The target is a DRBM domain-containing protein from Agaricomycetes.

Target sequence: MDSNHYRMQLNNYLQSRRELELDWRMSHEGPNHAPIWTAKAYIGEREYGAGRGTSQGAAKEAAAKVVLDNLKKNP

Starting binder sequence: SPAAQRELEARAAELVKRGIPKETLRELLERFGEEAVYETLLRVAGELGGPELADETADSFDRVNREIKAE

In silico complex, binder last:
């Protein structure tokens, strides 16, 4: 089954661009037993993408896709 | 192969439980490839401790893998 692995893809993309240091800023809302997570990906002081999910990993995966799309548009 | 997959799963379980030493990850990456190692670690971590452990394992993988690639 195909897997997207956007977090891994993003880290691999950033290996050749070490000046770009990724920082995850996490938040959540809703009840503790069923939180909705938001992940915001910062490089420096700029937000490059954001995503939401039912776990921190899912939110980061969604955000990583957005970041990859933005970075590839602006190589 | 099924035997190779069983070996990778066993190694992944130990890494999830004990942490990921750089030289161990280097060996696994060379033998099995980056995608297979990453997928197996996350799946095994999810089975052992759910989405939170899988997330922690992904962070650990990324940190150690970055060290390896920086050499």
């Amino acid at each position: 089954m195909d897997s997207n692995h956007y977090r891994m893809q993003l880290n691999n993309y950033l290996q050749s661009r070490r000046e770009l240091e990724l920082d995850w800023r996490m938040s959540h809302e809703g009840p503790n037993h069923a939180p909705i997570w938001t992940a915001k990906a910062y490089i420096g002081e700029r937000e490059y993408g954001a995503g939401r999910g039912t776990s921190q990993g899912a939110a980061k995966e969604a955000a990583a896709k957005v970041v990859l799309d933005n970075l590839k548009k602006n190589p | 192969s099924p035997a190779a997959q069983r070996e990778l799963e066993a190694r992944a379980a130990e890494l999830v439980k004990r942490g990921i030493p750089k030289e161990t990850l280097r060996e696994l990456l060379e033998r099995f490839g980056e995608e297979a190692v990453y997928e197996t670690l996350l799946r095994v971590a999810g089975e052992l401790g759910g989405p939170e452990l899988a997330d922690e394992t992904a962070d650990s993988f990324d940190r150690v893998n970055r060290e390896i690639k920086a050499e």

All structures and binding outcomes here are computed predictions, and none has been measured experimentally.

Is the binder edit Glu34→Lys predicted to disrupt association with the target?

Result: Yes, modelled association weakens. Glu34, in the binder's third helix, packs against target Met8 and hydrogen-bonds to Asn12. With lysine the binder has no reliable pose, so a long, positive side chain may suit this spot poorly.

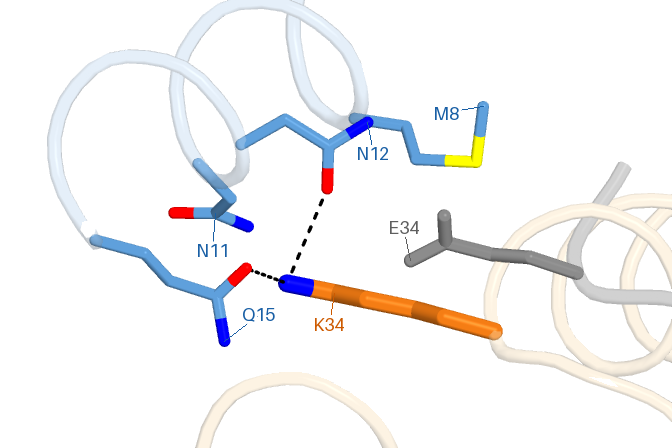
Glu34→Lys beside target Met8, Asn11, Asn12 and Gln15, with the old side chain gray, the new one orange and target residues blue. Only one of the repeated predictions is pictured each time, with dashes for its possible hydrogen bonds; the text follows the consensus of the predictions, so the two can differ.

How does Tyr38→Leu + Pro51→Ser affect the predicted thermodynamic favourability of binding?

Result: It goes down. Tyr38 lies against target His5 and Met8, while Pro51, in the fourth helix, rests on target Ser55. The variant cannot be placed with confidence. Losing either the broad aromatic ring or the rigid proline could be responsible.

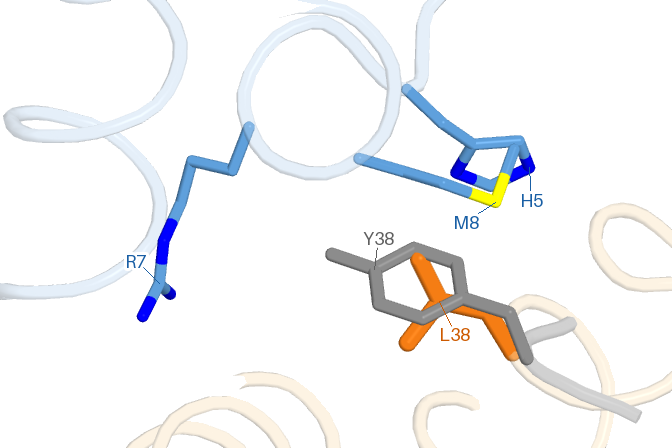
Tyr38→Leu near target His5, Arg7 and Met8.

Is Glu34→Gln + Asp62→Leu expected to leave binding better or worse than in the starting design?

Result: Far better, and both edits are carried forward. Asp62, in the fourth helix, contacts only Asn11 on the target. Leucine packs against Arg7, Met8 and Asn11, and hydrogen-bonds to Asn11 through backbone. Gln34 stays on target Met8 but lacks the bond to Asn12, and binder Glu35 leaves target His5. Broader nonpolar packing at position 62 plausibly explains the gain, though neither edit is tested alone.

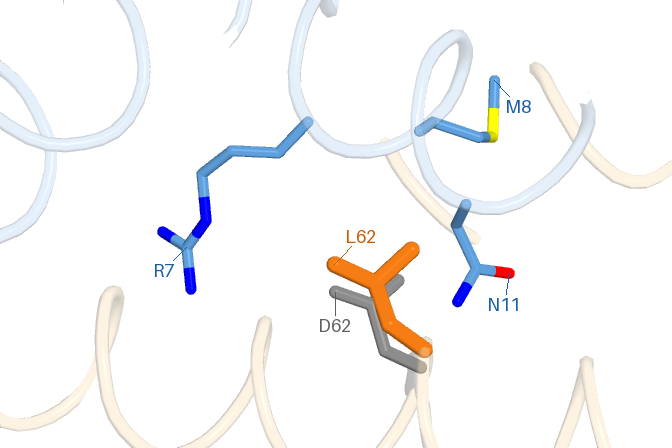
Asp62→Leu among target Arg7, Met8 and Asn11.

On the predictions, should Arg43→Tyr go into an affinity-maturation round?

Result: No, it seems to undermine binding. Neither residue at this third-helix position keeps a steady hold on the target, so the contacts do not explain the decline.

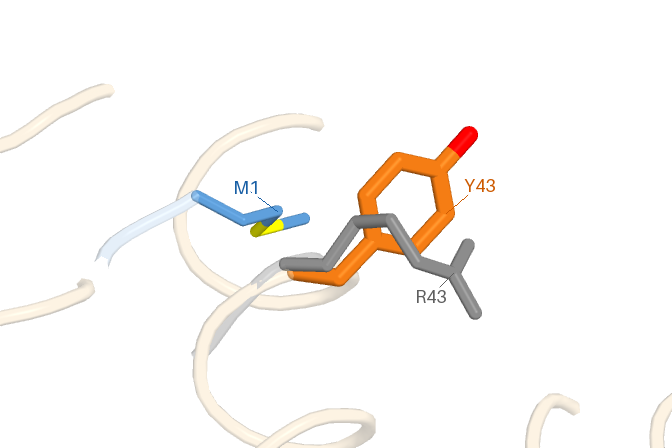
Arg43→Tyr with target Met1.

Does Glu39→His + Glu52→Ser disrupt the modelled association?

Result: Yes, severely. Glu39, in the third helix, packs against target His5 and hydrogen-bonds to it, whereas histidine only grazes target Met1. In the fourth helix, Glu52 bonds to target Gln56, and the shorter serine makes no lasting contact. Binder Asp55 also stops packing on target Lys60. Giving up polar anchors on both helices probably accounts for the drop.

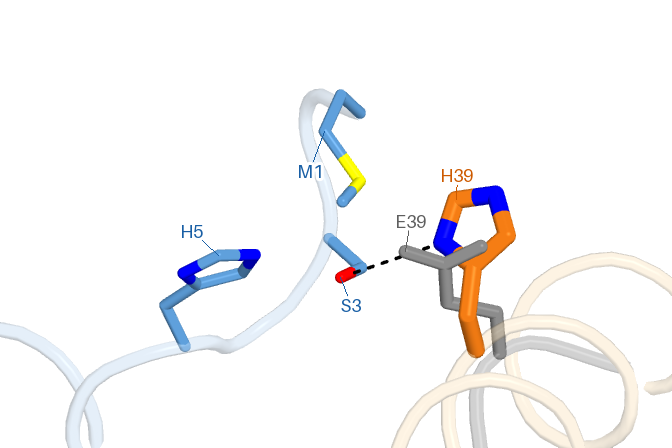
Glu39→His near target Met1, Ser3 and His5.

What does Asp55→Gln do to the computed favourability of binding?

Result: It goes down. Asp55, in the fourth helix, forms salt bridges with target Arg7 and Lys60. Neutral glutamine still packs against target Gln56 and Gly57 and hydrogen-bonds to Lys60, but the salt bridges are gone. New contacts from binder Phe61 to target Met8 and binder Asn65 to target Asn11 do not compensate, which suggests that the negative charge matters.

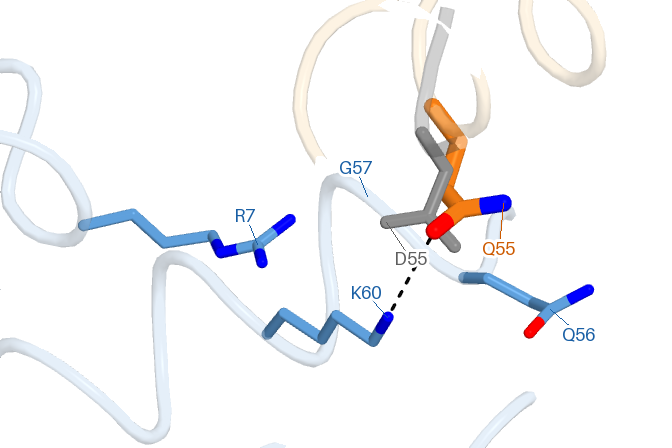
Asp55→Gln beside target Arg7, Gln56, Gly57 and Lys60.

Does Glu52→Trp leave predicted binding better or worse than in the best design so far?

Result: Worse. The hydrogen bond from Glu52 to target Gln56 gives way to a glancing touch from tryptophan. Although binder Asn65 gains a bond to target Asn11, the bulky ring seems a poor substitute for a polar partner.

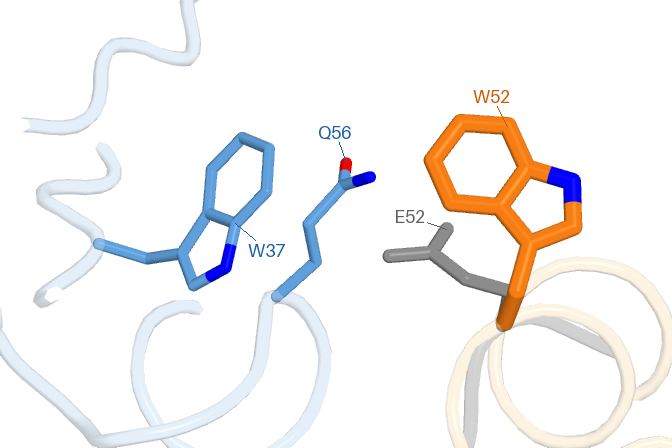
Glu52→Trp near target Trp37 and Gln56.

Do the predictions support taking Glu39→Phe + Lys69→Thr into affinity maturation?

Result: No, binding appears much weaker. Phe39 packs against target His5 but cannot hydrogen-bond to it. Thr69, near the end of the fourth helix, still touches target Gln15 but loses the lysine's bonds to Asn12 and Gln15. Elsewhere, binder Gln34, Phe61 and Ala70 gain contacts while Tyr38, Asp55 and Leu62 lose some. The missing hydrogen bonds are a likely cause, though the edits' effects cannot be separated.

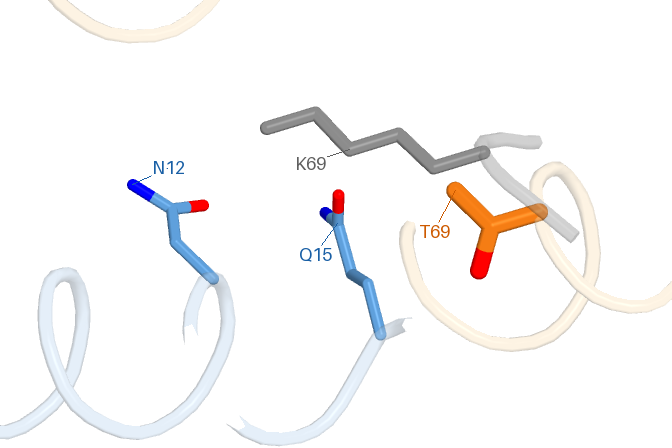
Lys69→Thr beside target Asn12 and Gln15.

Is Asp59→Thr + Phe61→Ile expected to disrupt association?

Result: Yes, strongly. Like Asp55 a helical turn away, Asp59 forms salt bridges with target Arg7 and Lys60, while Phe61 only brushes target Met8. No dependable pose emerges for the variant. Removing the charge is the more obvious suspect, but the isoleucine may also contribute.

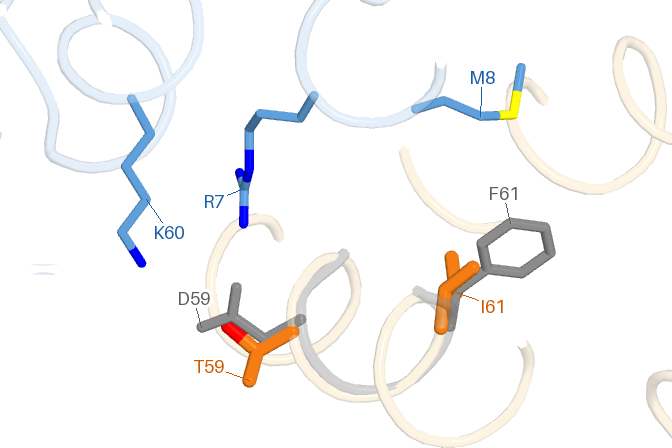
Asp59→Thr + Phe61→Ile, laid onto the earlier design's pose, with target Arg7, Met8 and Lys60.

How is the modelled favourability of binding affected by Glu39→Arg + Leu62→Gly?

Result: It falls sharply. Arginine reverses the charge facing target His5. Glycine removes the side chain that packs against target Arg7, Met8 and Asn11, and it also tends to destabilise helices. Either could explain why the binder's placement becomes uncertain.

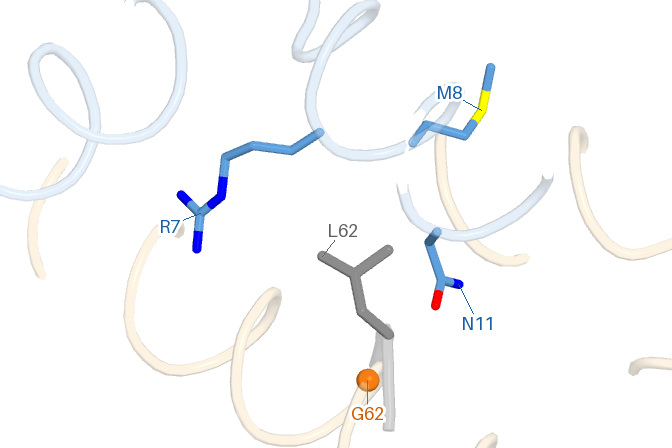
Leu62→Gly near target Arg7, Met8 and Asn11.

Is binding predicted to be better or worse with Leu62→Gln + Arg66→Met than in the best design so far?

Result: Far worse. Arg66, in the fourth helix, hydrogen-bonds to the backbone of target Leu14 and Leu20 and packs against target Leu14 and Arg18. Methionine cannot donate those bonds, and glutamine makes position 62 polar again. With no trustworthy pose, both remain possible causes.

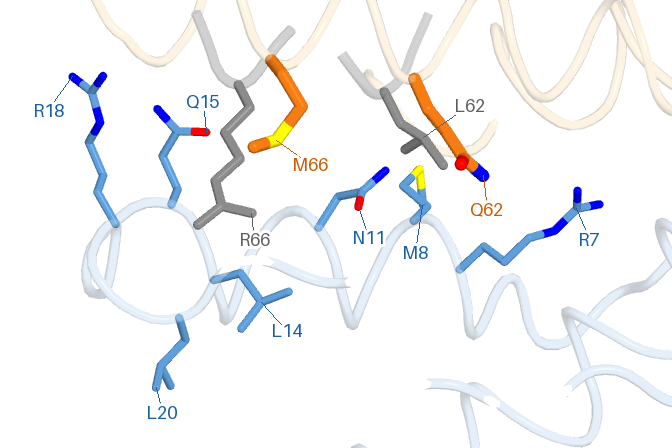
Leu62→Gln + Arg66→Met with target Arg7, Met8, Asn11, Leu14, Gln15, Arg18 and Leu20.

Going by the model, does Tyr38→Glu + Lys69→Leu belong in an affinity-maturation round?

Result: No, it seems to undermine binding badly. Glutamate puts a charge where the tyrosine ring covers target His5 and Met8, and leucine lacks the amino group that lets Lys69 bond to target Asn12. The variant finds no convincing pose, perhaps because of both losses.

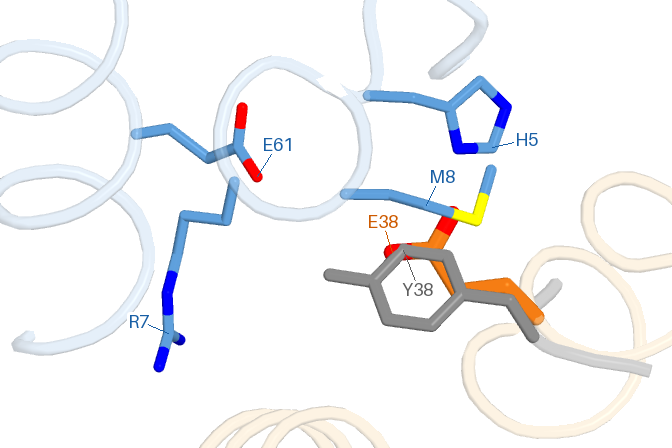
Tyr38→Glu near target His5, Arg7, Met8 and Glu61.

Does Glu35→Lys disrupt the predicted association?

Result: No, association is promoted, and the edit is kept. Glu35, in the third helix, packs on target Met8, whereas lysine only skims His5 and Met8. The benefit may be indirect, since binder Gln34 gains a hydrogen bond to target Asn12 and binder Asn65 gains one to target Asn11.

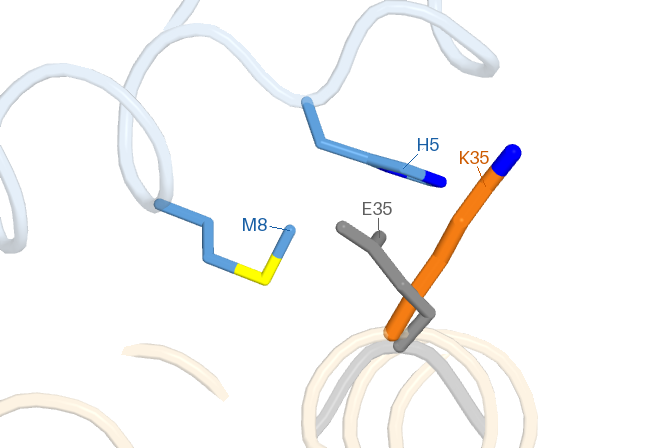
Glu35→Lys beside target His5 and Met8.

What happens to the computed favourability of binding with the binder edits Arg18→Glu + Leu41→Ala?

Result: It goes up, and both edits are carried forward. These positions, in the first and third helices, make no steady contact with the target before or after, and binder Asn65 loses its bond to target Asn11. The contacts do not explain the gain, which might reflect the binder's own packing or charge.

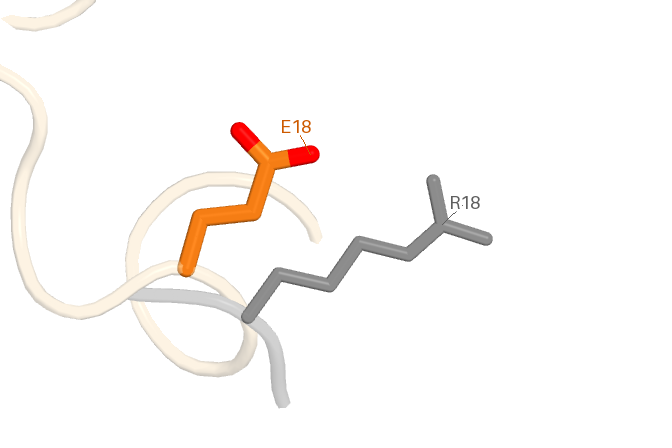
Arg18→Glu on the binder, with no target residue close enough to be drawn.

Compared with the best design so far, does Tyr38→Met + Asp55→Val make modelled binding better or worse?

Result: Far worse. Methionine replaces the ring lying on target His5 and Met8, and valine cannot form salt bridges with target Arg7 and Lys60. The pose is unresolved. The decline fits the earlier cost of neutralising Asp55, though the share due to position 38 is unknown.

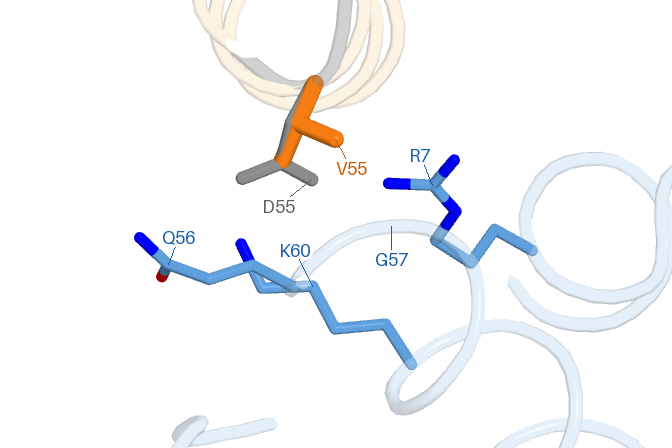
Asp55→Val, laid onto the earlier design's pose, with target Arg7, Gln56, Gly57 and Lys60.

Should Leu62→Phe + Arg66→Asn go into affinity maturation, judging by the predictions?

Result: It is optional, as binding seems about equal, and the best design so far stands. Phenylalanine packs against target Arg7, Met8 and Asn11 as leucine does, but without the backbone hydrogen bond. Asn66 trades the arginine's contacts with target Leu14 for bonds to target Asn11 and Gln15. Keeping one position hydrophobic and the other able to hydrogen-bond may be enough.

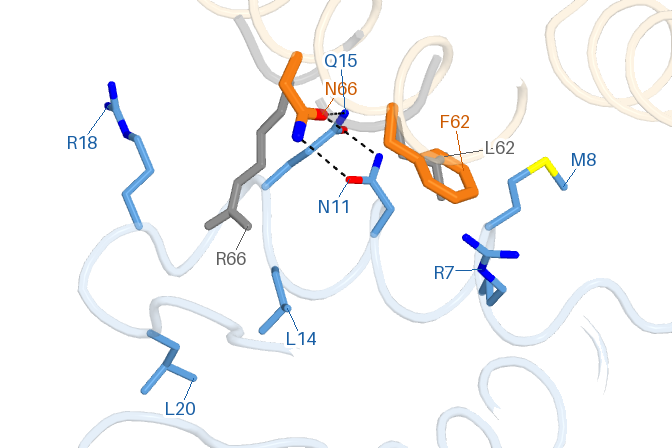
Leu62→Phe + Arg66→Asn with target Arg7, Met8, Asn11, Leu14, Gln15, Arg18 and Leu20.

The best design overall carries Arg18→Glu + Glu34→Gln + Glu35→Lys + Leu41→Ala + Asp62→Leu. It has a confidently modelled interface and is predicted to bind far better than the starting design.

Final binder sequence: SPAAQRELEARAAELVKEGIPKETLRELLERFGQKAVYETALRVAGELGGPELADETADSFLRVNREIKAE

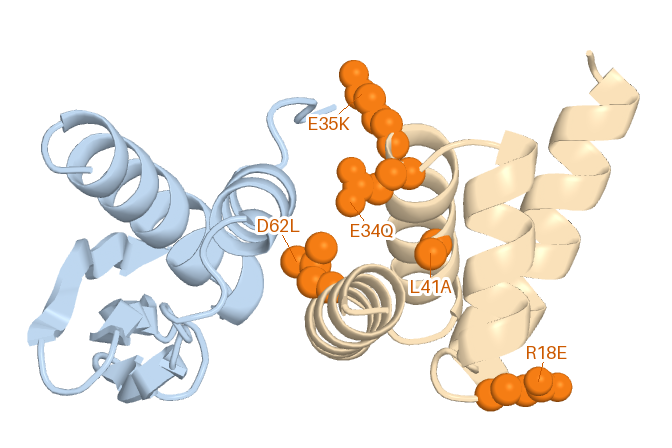
The whole final complex, with the target pale blue, the binder pale orange and the side chains that differ from the start as orange spheres.

What does this target want from a binder?

The predictions favour an interface carried by the binder's third and fourth helices. On the fourth, they favour acidic residues at 55 and 59 facing target Arg7 and Lys60, and a sizeable hydrophobic residue at 62 against target Arg7, Met8 and Asn11. Position 66 appears to need a hydrogen-bond donor, and lysine is preferred at 69, beside target Gln15. On the third helix, they favour Gln34 against target Met8 and Asn12, Lys35 by Met8, an aromatic Tyr38 over His5 and Met8, and Glu39 bonded to His5.

They discourage lysine at 34, tyrosine at 43, tryptophan at 52 and loss of the charge at 55. Neutralising Asp59, replacing Tyr38, Glu39 or Lys69, and putting glycine or glutamine at 62 also look unfavourable, although that evidence comes only from paired edits.